Mutating a minibinder against a Burkholderiaceae calcium-binding protein

The target is a calcium-binding protein from Burkholderiaceae, or possibly one domain of it: MATSAVDAKREHRITMEIVVDTYTAEECATAWYCYLEDQLAFPFKARVRQAMTASPLHIGESVTVIALAHDQLCRHAIFVVVRHGTREIVVPLAQLVPVASNRNTREAVADWHYWHDHGYSF

The starting binder has 63 residues: QSKIKEKLKELIEFFESGGLSPEILKNTVEGFSLESFVAFIKSFIDEEDHEELAEALWNYLNQ

Computed backbone of the complex, before any changes:
């Protein structure tokens, strides 16, 4: 349920622009992937906002987000390739918040956060 | 046994074609328990035998 005017606007954008006219889980995943691919400006710096079981990152750590993981790897959630120290690893986008990035990147990641945090799936 | 080995090869090729080399996978899952690794692998595949495949990949990456 939307709890603010910002949440309502974001939910509207998601339902009416991002996943509009999708009918299957696969179509929904592709719609999200295409939207994020179009809006995200790589590379961008990010900070870890939450711990997740299938990720080695801890809250407060900094990474550089290099790219979306390949579409074939994003059929259930959106993953990104990040540089963490001297290593490249793959982590869920939902775990990360952009810092000092352009508006399109910040807004697109916030849209994905909204989807993830409200328990939506595909 | 040889069926799992063939499926493991295909899984490795699947990740590589998506840009996740064994090196990137190993770096990502360093320090995971097997349970966390199985959950991680389940995010990428829909196979009914995903636990067996994940365990095989786990052993491959940790040798």
């Amino acid at each position: 349920m939307a709890t603010s005017a910002v949440d309502a606007k974001r939910e509207h954008r998601i339902t009416m622009e991002i996943v509009v006219d999708t009918y299957t889980a696969e179509e929904c995943a592709t719609a999200w992937y295409c939207y994020l691919e179009d809006q995200l400006a790589f590379p961008f710096k990010a900070r870890v906002r939450q711990a997740m079981t299938a990720s080695p990152l801890h809250i407060g750590e900094s990474v550089t987000v290099i790219a979306l993981a390949h579409d074939q790897l994003c059929r259930h959630a959106i993953f990104v390739v990040v540089r963490h120290g001297t290593r490249e690893i793959v982590v869920p986008l939902a775990q990360l918040v952009p810092v000092a990035s352009n508006r399109n990147t910040r807004e697109a990641v916030a849209d994905w956060h909204y989807w993830h945090d409200h328990g939506y799936s595909f | 046994q040889s069926k799992i080995k063939e499926k493991l090869k295909e899984l490795i090729e699947f990740f590589e074609s998506g840009g996740l080399s064994p090196e990137i996978l190993k770096n990502t899952v360093e320090g995971f328990s097997l349970e966390s690794f199985v959950a991680f692998i389940k995010s990428f595949i829909d196979e009914e035998d995903h636990e067996e495949l994940a365990e095989a990949l786990w052993n491959y990456l940790n040798q």

The site combines a hydrophobic patch, made of the target's L73, F79, I89 and V90, with a loop running from T53 to P56. The target's H70, Q72, H76, R87 and E88 offer polar and charged partners. All structures and binding outcomes here are computed predictions, and none comes from an experiment.

Each step mutates the incumbent, meaning the best design so far, and is judged against it. Mutations always refer to the binder, and they carry forward only when a step produces a new incumbent.

The binder's loop residue E30 forms a salt bridge with the target's R87. A quick check on E30N: is it a predicted gain, loss, or wash?

Prediction: A wash. The neutral asparagine only grazes R87, which suggests that this salt bridge contributes little. The starting design remains the incumbent.

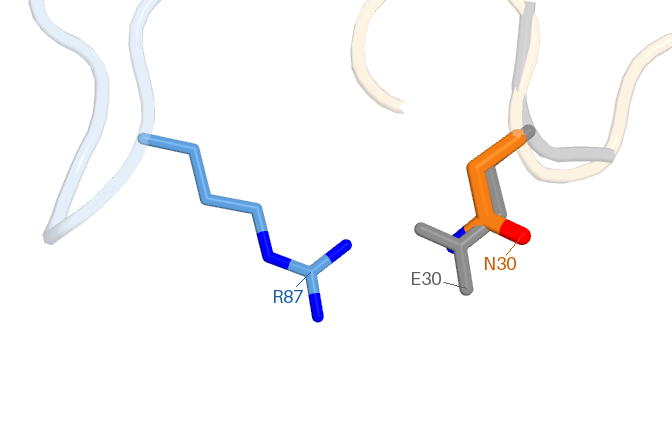
E30N beside the target's R87, with the old side chain in gray, the new one in orange and target residues in blue. Each close-up shows one of several predicted models, with close polar atoms joined by dashes; a bond that most other predictions lack is treated as absent in the text.

The binder's loop residue L20 rests on the target's L73 and V90, while N27 in helix 2 and E30 both meet the target's R87. What is the expected affinity change for the L20V, N27Y and E30W variant?

Prediction: A large decrease. The binder can no longer be placed reliably on the target. Two bulky aromatics near R87 may be hard to accommodate, but this step cannot assign blame to any one mutation.

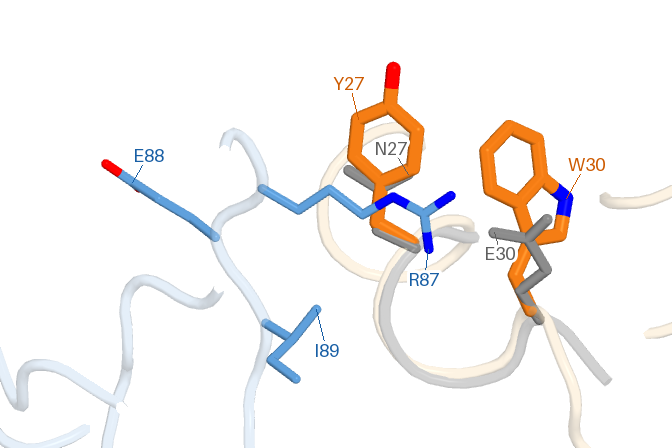
N27Y and E30W with the target's R87, E88 and I89.

Say we engineer F40I into helix 3, where the phenylalanine lies against the target's A54 and V90. Gain, loss, or no real change in predicted binding?

Prediction: A large loss, leaving no trustworthy bound arrangement. Isoleucine is also hydrophobic, so the position probably depends on the reach and flat shape of the ring, which a shorter, branched side chain cannot supply.

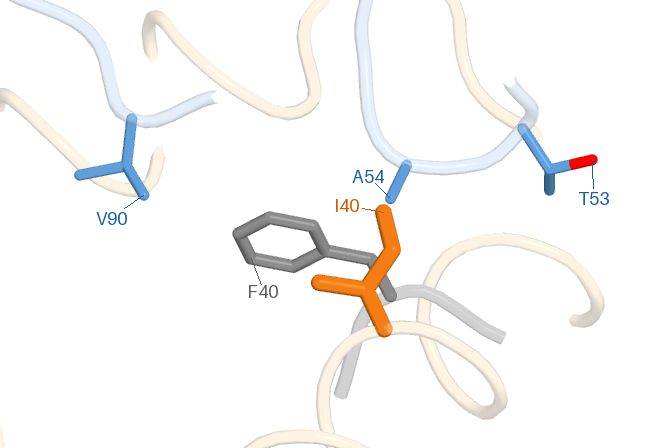
F40I with the target's T53, A54 and V90.

The binder's E30 pairs with the target's R87, S43 in helix 3 touches the target's F79, and loop residue D46 hydrogen-bonds to the target's H76. Are E30D, S43W and D46T together a predicted gain, loss, or wash?

Prediction: A wash. D30 keeps the salt bridge, W43 spreads over the target's H76, A77 and F79, and T46 hardly reaches H76. The added packing may offset the lost hydrogen bond, or neither may matter much.

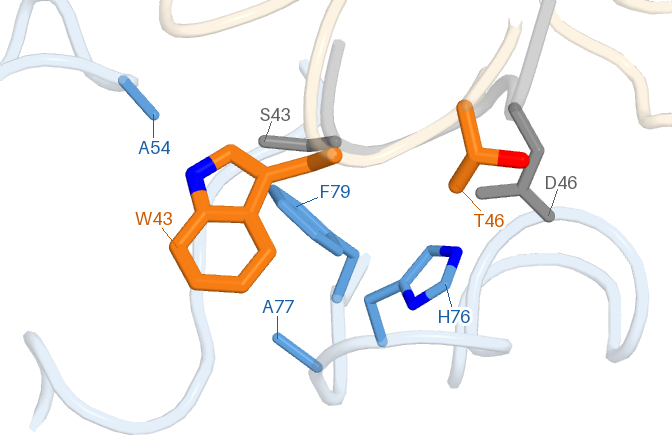
S43W and D46T with the target's A54, H76, A77 and F79.

S17 in binder helix 1 hydrogen-bonds to the target's Q72, I24 in helix 2 leans on the target's E88 and I89, and loop residue F32 covers the target's A54, S55 and P56. What affinity change is expected from S17A, I24T and F32I?

Prediction: A decrease. A17 and T24 make only glancing contacts, and I32 has no lasting hold on the target. All three side chains shrink, so the cost may be shared.

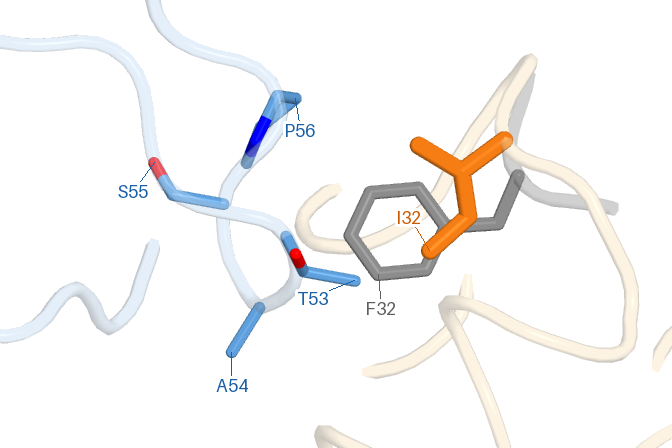
F32I with the target's T53, A54, S55 and P56.

Say we introduce F40M, F44Y and D46Q. On the target, A54 and V90 support the binder's F40, L73 and F79 support its helix 3 neighbor F44, and H76 hydrogen-bonds to its D46. Gain, loss, or no real change in modelled binding?

Prediction: A large loss, with no dependable placement of the binder. Removing the F40 ring is a plausible cause, given F40I, though burying a tyrosine hydroxyl at position 44 could also be costly.

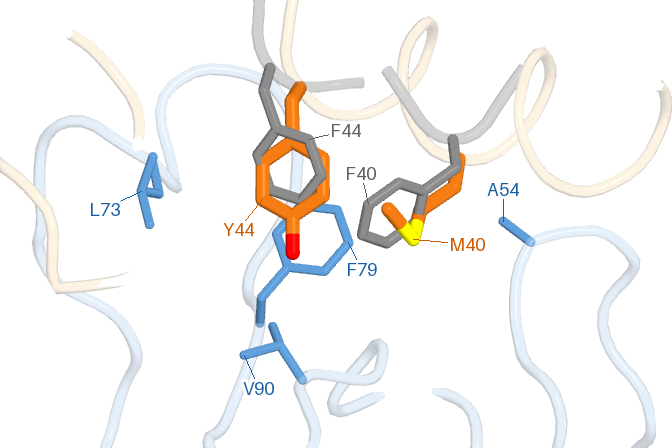
F44Y and F40M with the target's A54, L73, F79 and V90.

F14 in binder helix 1 sits against the target's Q72 and L73, and its backbone hydrogen-bonds to Q72. A quick check on F14T: predicted gain, loss, or wash?

Prediction: A wash. Threonine lets go of L73 but keeps both the packing and the backbone bond with Q72, while the binder's I24 picks up the target's V90. This ring appears dispensable.

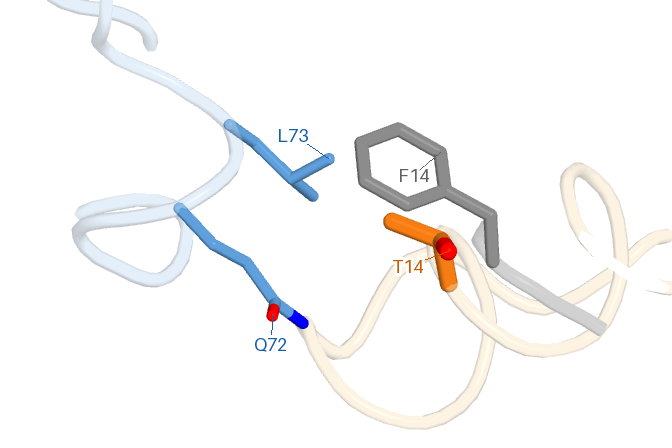
F14T with the target's Q72 and L73.

G18 in binder helix 1 skims the target's H70, Q72 and L73. The binder's L20 contacts the target's L73 and V90, and its F44 contacts L73 and F79. What is the expected affinity change for G18E, L20V and F44I?

Prediction: A decrease. E18 gains packing and hydrogen-bonds to H70, but lies near the target's negatively charged D71. V20 retains only V90, I44 keeps the same partners, and the binder's F14 and S17 lose their hydrogen bonds to Q72. Charge repulsion and a displaced helix 1 may outweigh the new bonds, though no mutation is isolated here.

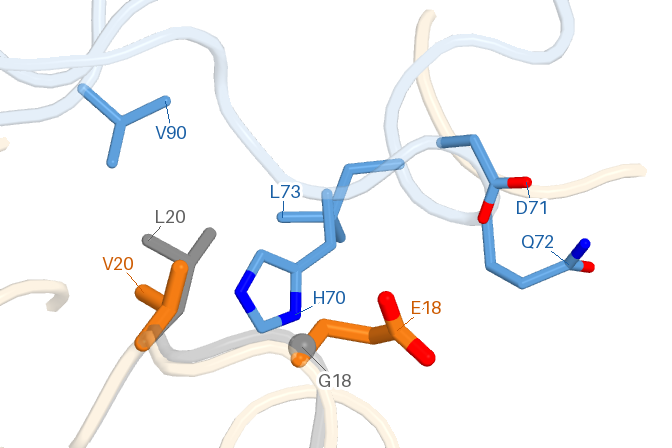
G18E and L20V with the target's H70, D71, Q72, L73 and V90.

Say we engineer F32K, replacing the ring that lies across the target's A54, S55 and P56. Gain, loss, or no real change in predicted binding?

Prediction: A loss. Lysine touches P56 and hydrogen-bonds to the backbone of S55, but gives up A54. The polar bond seems a poor trade for a broad nonpolar face against this loop.

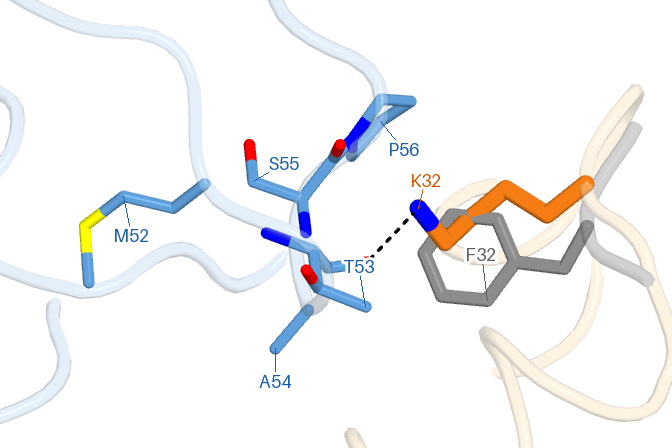
F32K with the target's M52 through P56.

The binder's L20 nestles against the target's L73 and V90. Is L20V on its own a predicted gain, loss, or wash?

Prediction: A large gain, and this variant becomes the incumbent. Valine keeps both partners. The backbones of the binder's S17 and G18 now hydrogen-bond to the target's H70, and its I24 reaches V90. The shorter side chain probably lets the end of helix 1 settle closer to the target. The earlier losses involving L20V therefore seem to stem from the accompanying mutations, or from their combination with it.

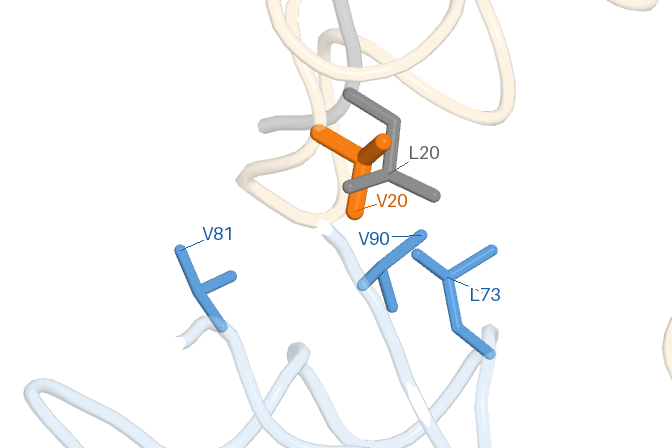
L20V with the target's L73, V81 and V90.

In the new incumbent, F14 still rests against the target's Q72 and L73. What is the expected affinity change for the F14L variant?

Prediction: None to speak of. Leucine contacts the same residues. Together with F14T, this suggests that position 14 accepts quite different side chains.

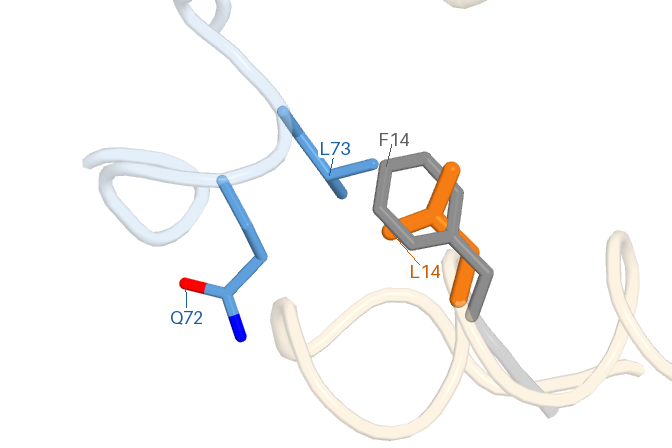
F14L with the target's Q72 and L73.

Say we combine S17N, F32Q and F44I. The serine hydrogen-bonds to the target's H70 and Q72, F32 covers the target's A54 to P56, and F44 meets the target's L73 and F79. Gain, loss, or no real change in computed binding?

Prediction: A loss. N17 keeps only the backbone bond to H70, Q32 merely brushes the loop, and I44 retains its partners. The binder's S36 gains a hydrogen bond to the target's T53 backbone, but its T28 and S43 come away from the target's I89 and F79, respectively. Looser packing is a likely cause, though the mutations' shares are unresolved.

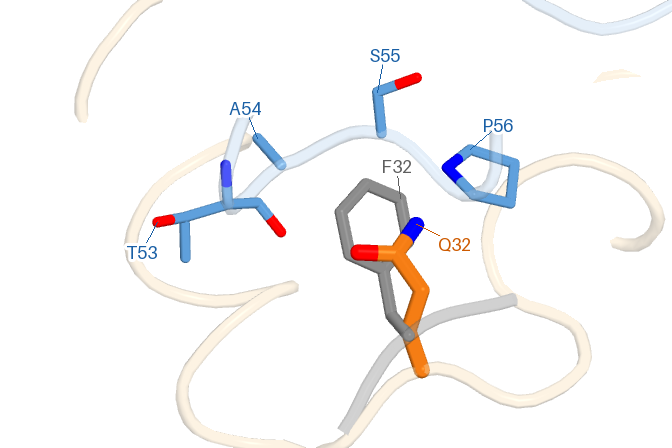
F32Q with the target's T53, A54, S55 and P56.

The binder's I24 now lies along the target's E88, I89 and V90. A quick check on I24K: predicted gain, loss, or wash?

Prediction: A loss. Lysine forms a salt bridge with E88 and still touches V90, but leaves I89. The binder also loses its backbone bonds to the target's H70 and the contact between its V20 and the target's L73. The charge pair apparently comes at the price of a close fit.

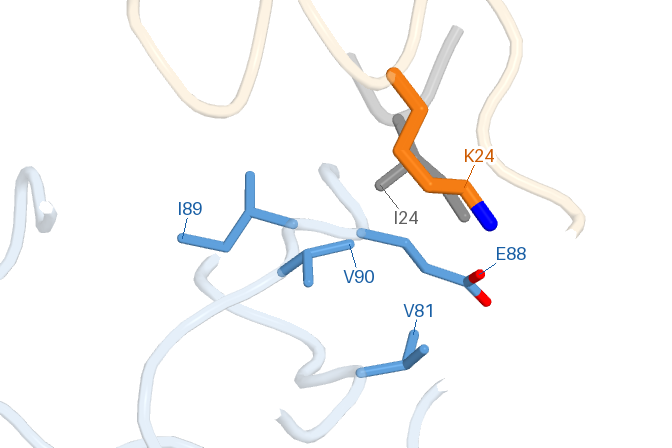
I24K with the target's V81, E88, I89 and V90.

The binder's L11 in helix 1 and P22 in helix 2 make no consistent contact with the target, while A39 in helix 3 touches the target's T53. What affinity change is expected from L11A, P22V and A39E?

Prediction: An increase, and all three join L20V in the incumbent. None of the new residues holds a steady contact with the target, so the contacts do not explain the gain. An effect on the binder's own fold is possible, but no single mutation can take the credit.

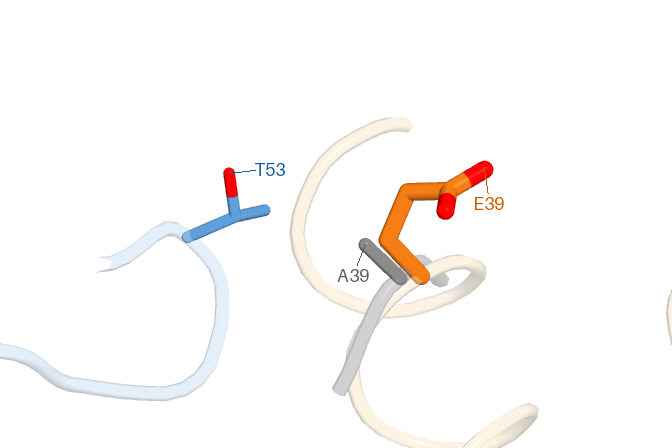
A39E with the target's T53.

Say we make F32Q alone, where the binder's ring still covers the target's A54, S55 and P56. Gain, loss, or no real change in predicted binding?

Prediction: A loss. Glutamine makes only faint contact with the loop, and the binder's F14 loses the backbone bond it makes to the target's Q72 in this incumbent. As with lysine, a flexible polar side chain seems unable to replace the ring.

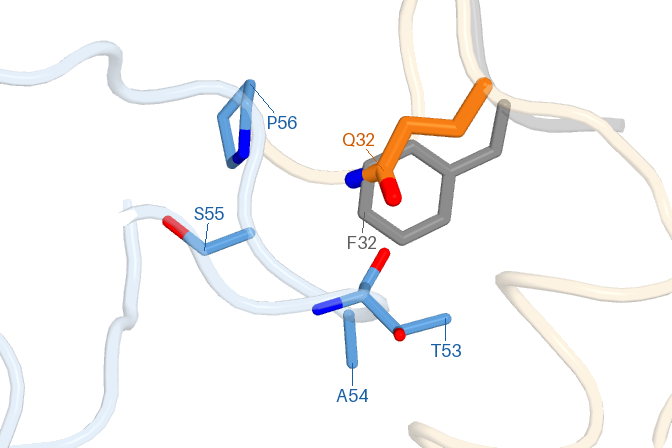
F32Q beside the target's loop from T53 to P56.

The binder's S17 hydrogen-bonds to the target's H70 and Q72, its loop residue G19 lightly touches the target's H70 and V81, and its E30 pairs with the target's R87. Are S17D, G19R and E30D a predicted gain, loss, or wash?

Prediction: A wash. D17 gives up the serine's hydrogen bonds, R19 makes one to the backbone of the target's L68, and D30 preserves the salt bridge. These changes may roughly cancel.

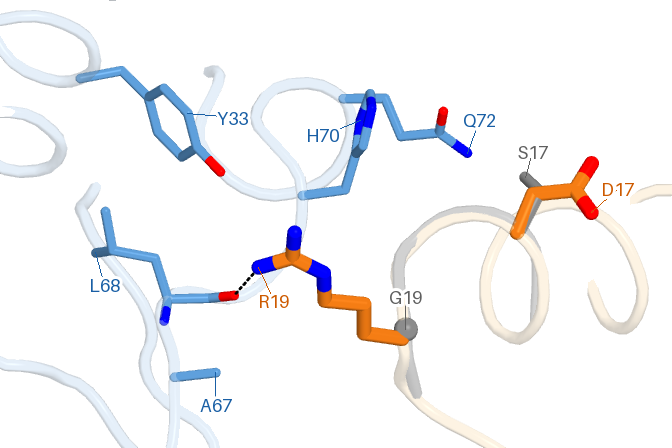
G19R and S17D with the target's Y33, A67, L68, H70 and Q72.

The binder's S17 bonds to the target's H70 through its backbone and to Q72 through its side chain. What is the expected affinity change for S17N alone?

Prediction: None to speak of. The H70 bond survives and the Q72 bond goes, suggesting that the latter is expendable. It also makes S17N an unlikely cause of the loss seen when it accompanies F32Q and F44I.

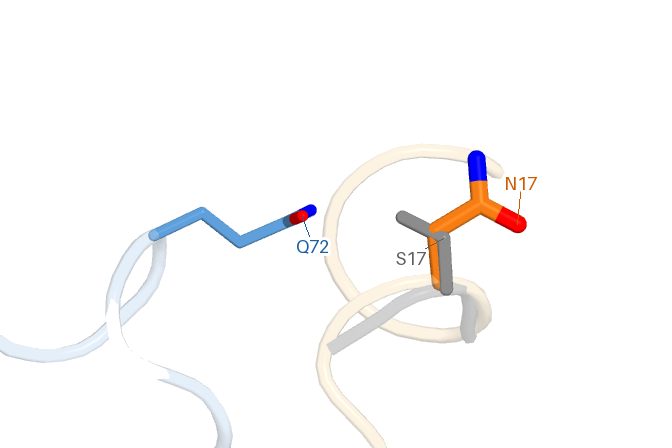
S17N with the target's Q72.

Say we engineer E39D into helix 3, where the glutamate has no regular partner on the target. Gain, loss, or no real change in modelled binding?

Prediction: No real change, so E39 stays. Aspartate keeps the charge and just grazes the target's A54, consistent with a peripheral position where the acid's length matters little.

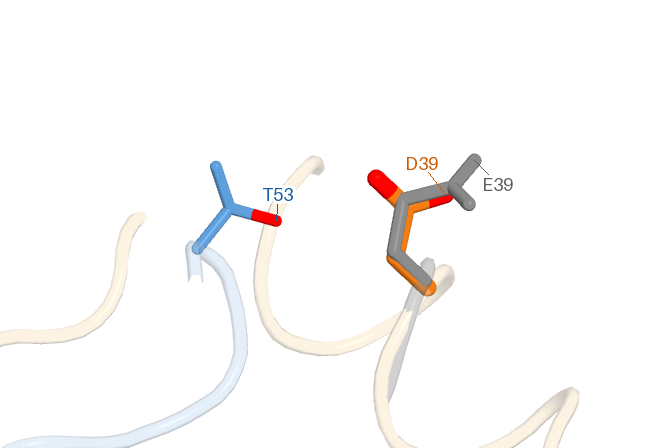
E39D with the target's T53.

The best design overall carries L11A, L20V, P22V and A39E. It is predicted to bind far better than the starting design, and its interface is modelled with confidence: QSKIKEKLKEAIEFFESGGVSVEILKNTVEGFSLESFVEFIKSFIDEEDHEELAEALWNYLNQ

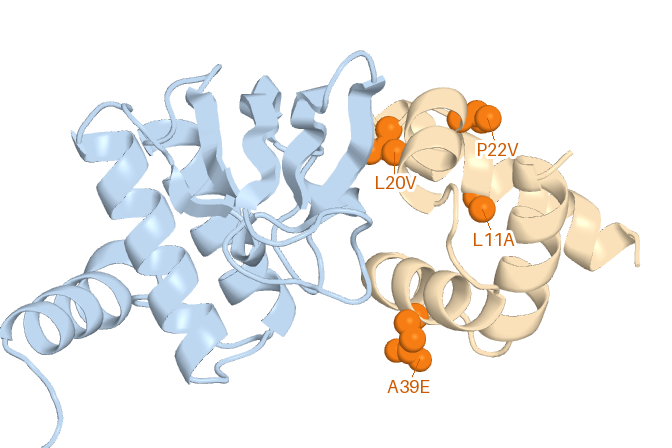
The whole final complex, with the target in pale blue, the binder in pale orange and side chains that differ from the start as orange spheres.

What does this target want from a binder? The predictions favor phenylalanine at binder position 32, against the target's A54 to P56, and at position 40, against the target's A54 and V90. They favor a compact valine at 20 over leucine, and isoleucine at 24 over lysine. That pairing covers the target's L73, I89 and V90 and appears to let the binder's backbone at 17 and 18 bond to the target's H70.

The favored interface also keeps the binder's F15 on the target's L73, its T28 bonded to the target's V90 backbone, and its F44 on the target's L73 and F79, although none of these is tested alone. The binder's A11, V22 and E39 are favored as a group, for reasons that remain unclear. Its positions 14, 17 and 30 are more forgiving, each tolerating the single mutations tried.

The predictions argue against replacing the rings at 32 and 40, against trading hydrophobic fit for a new hydrogen bond or salt bridge, and, more tentatively, against placing an acid near the target's D71.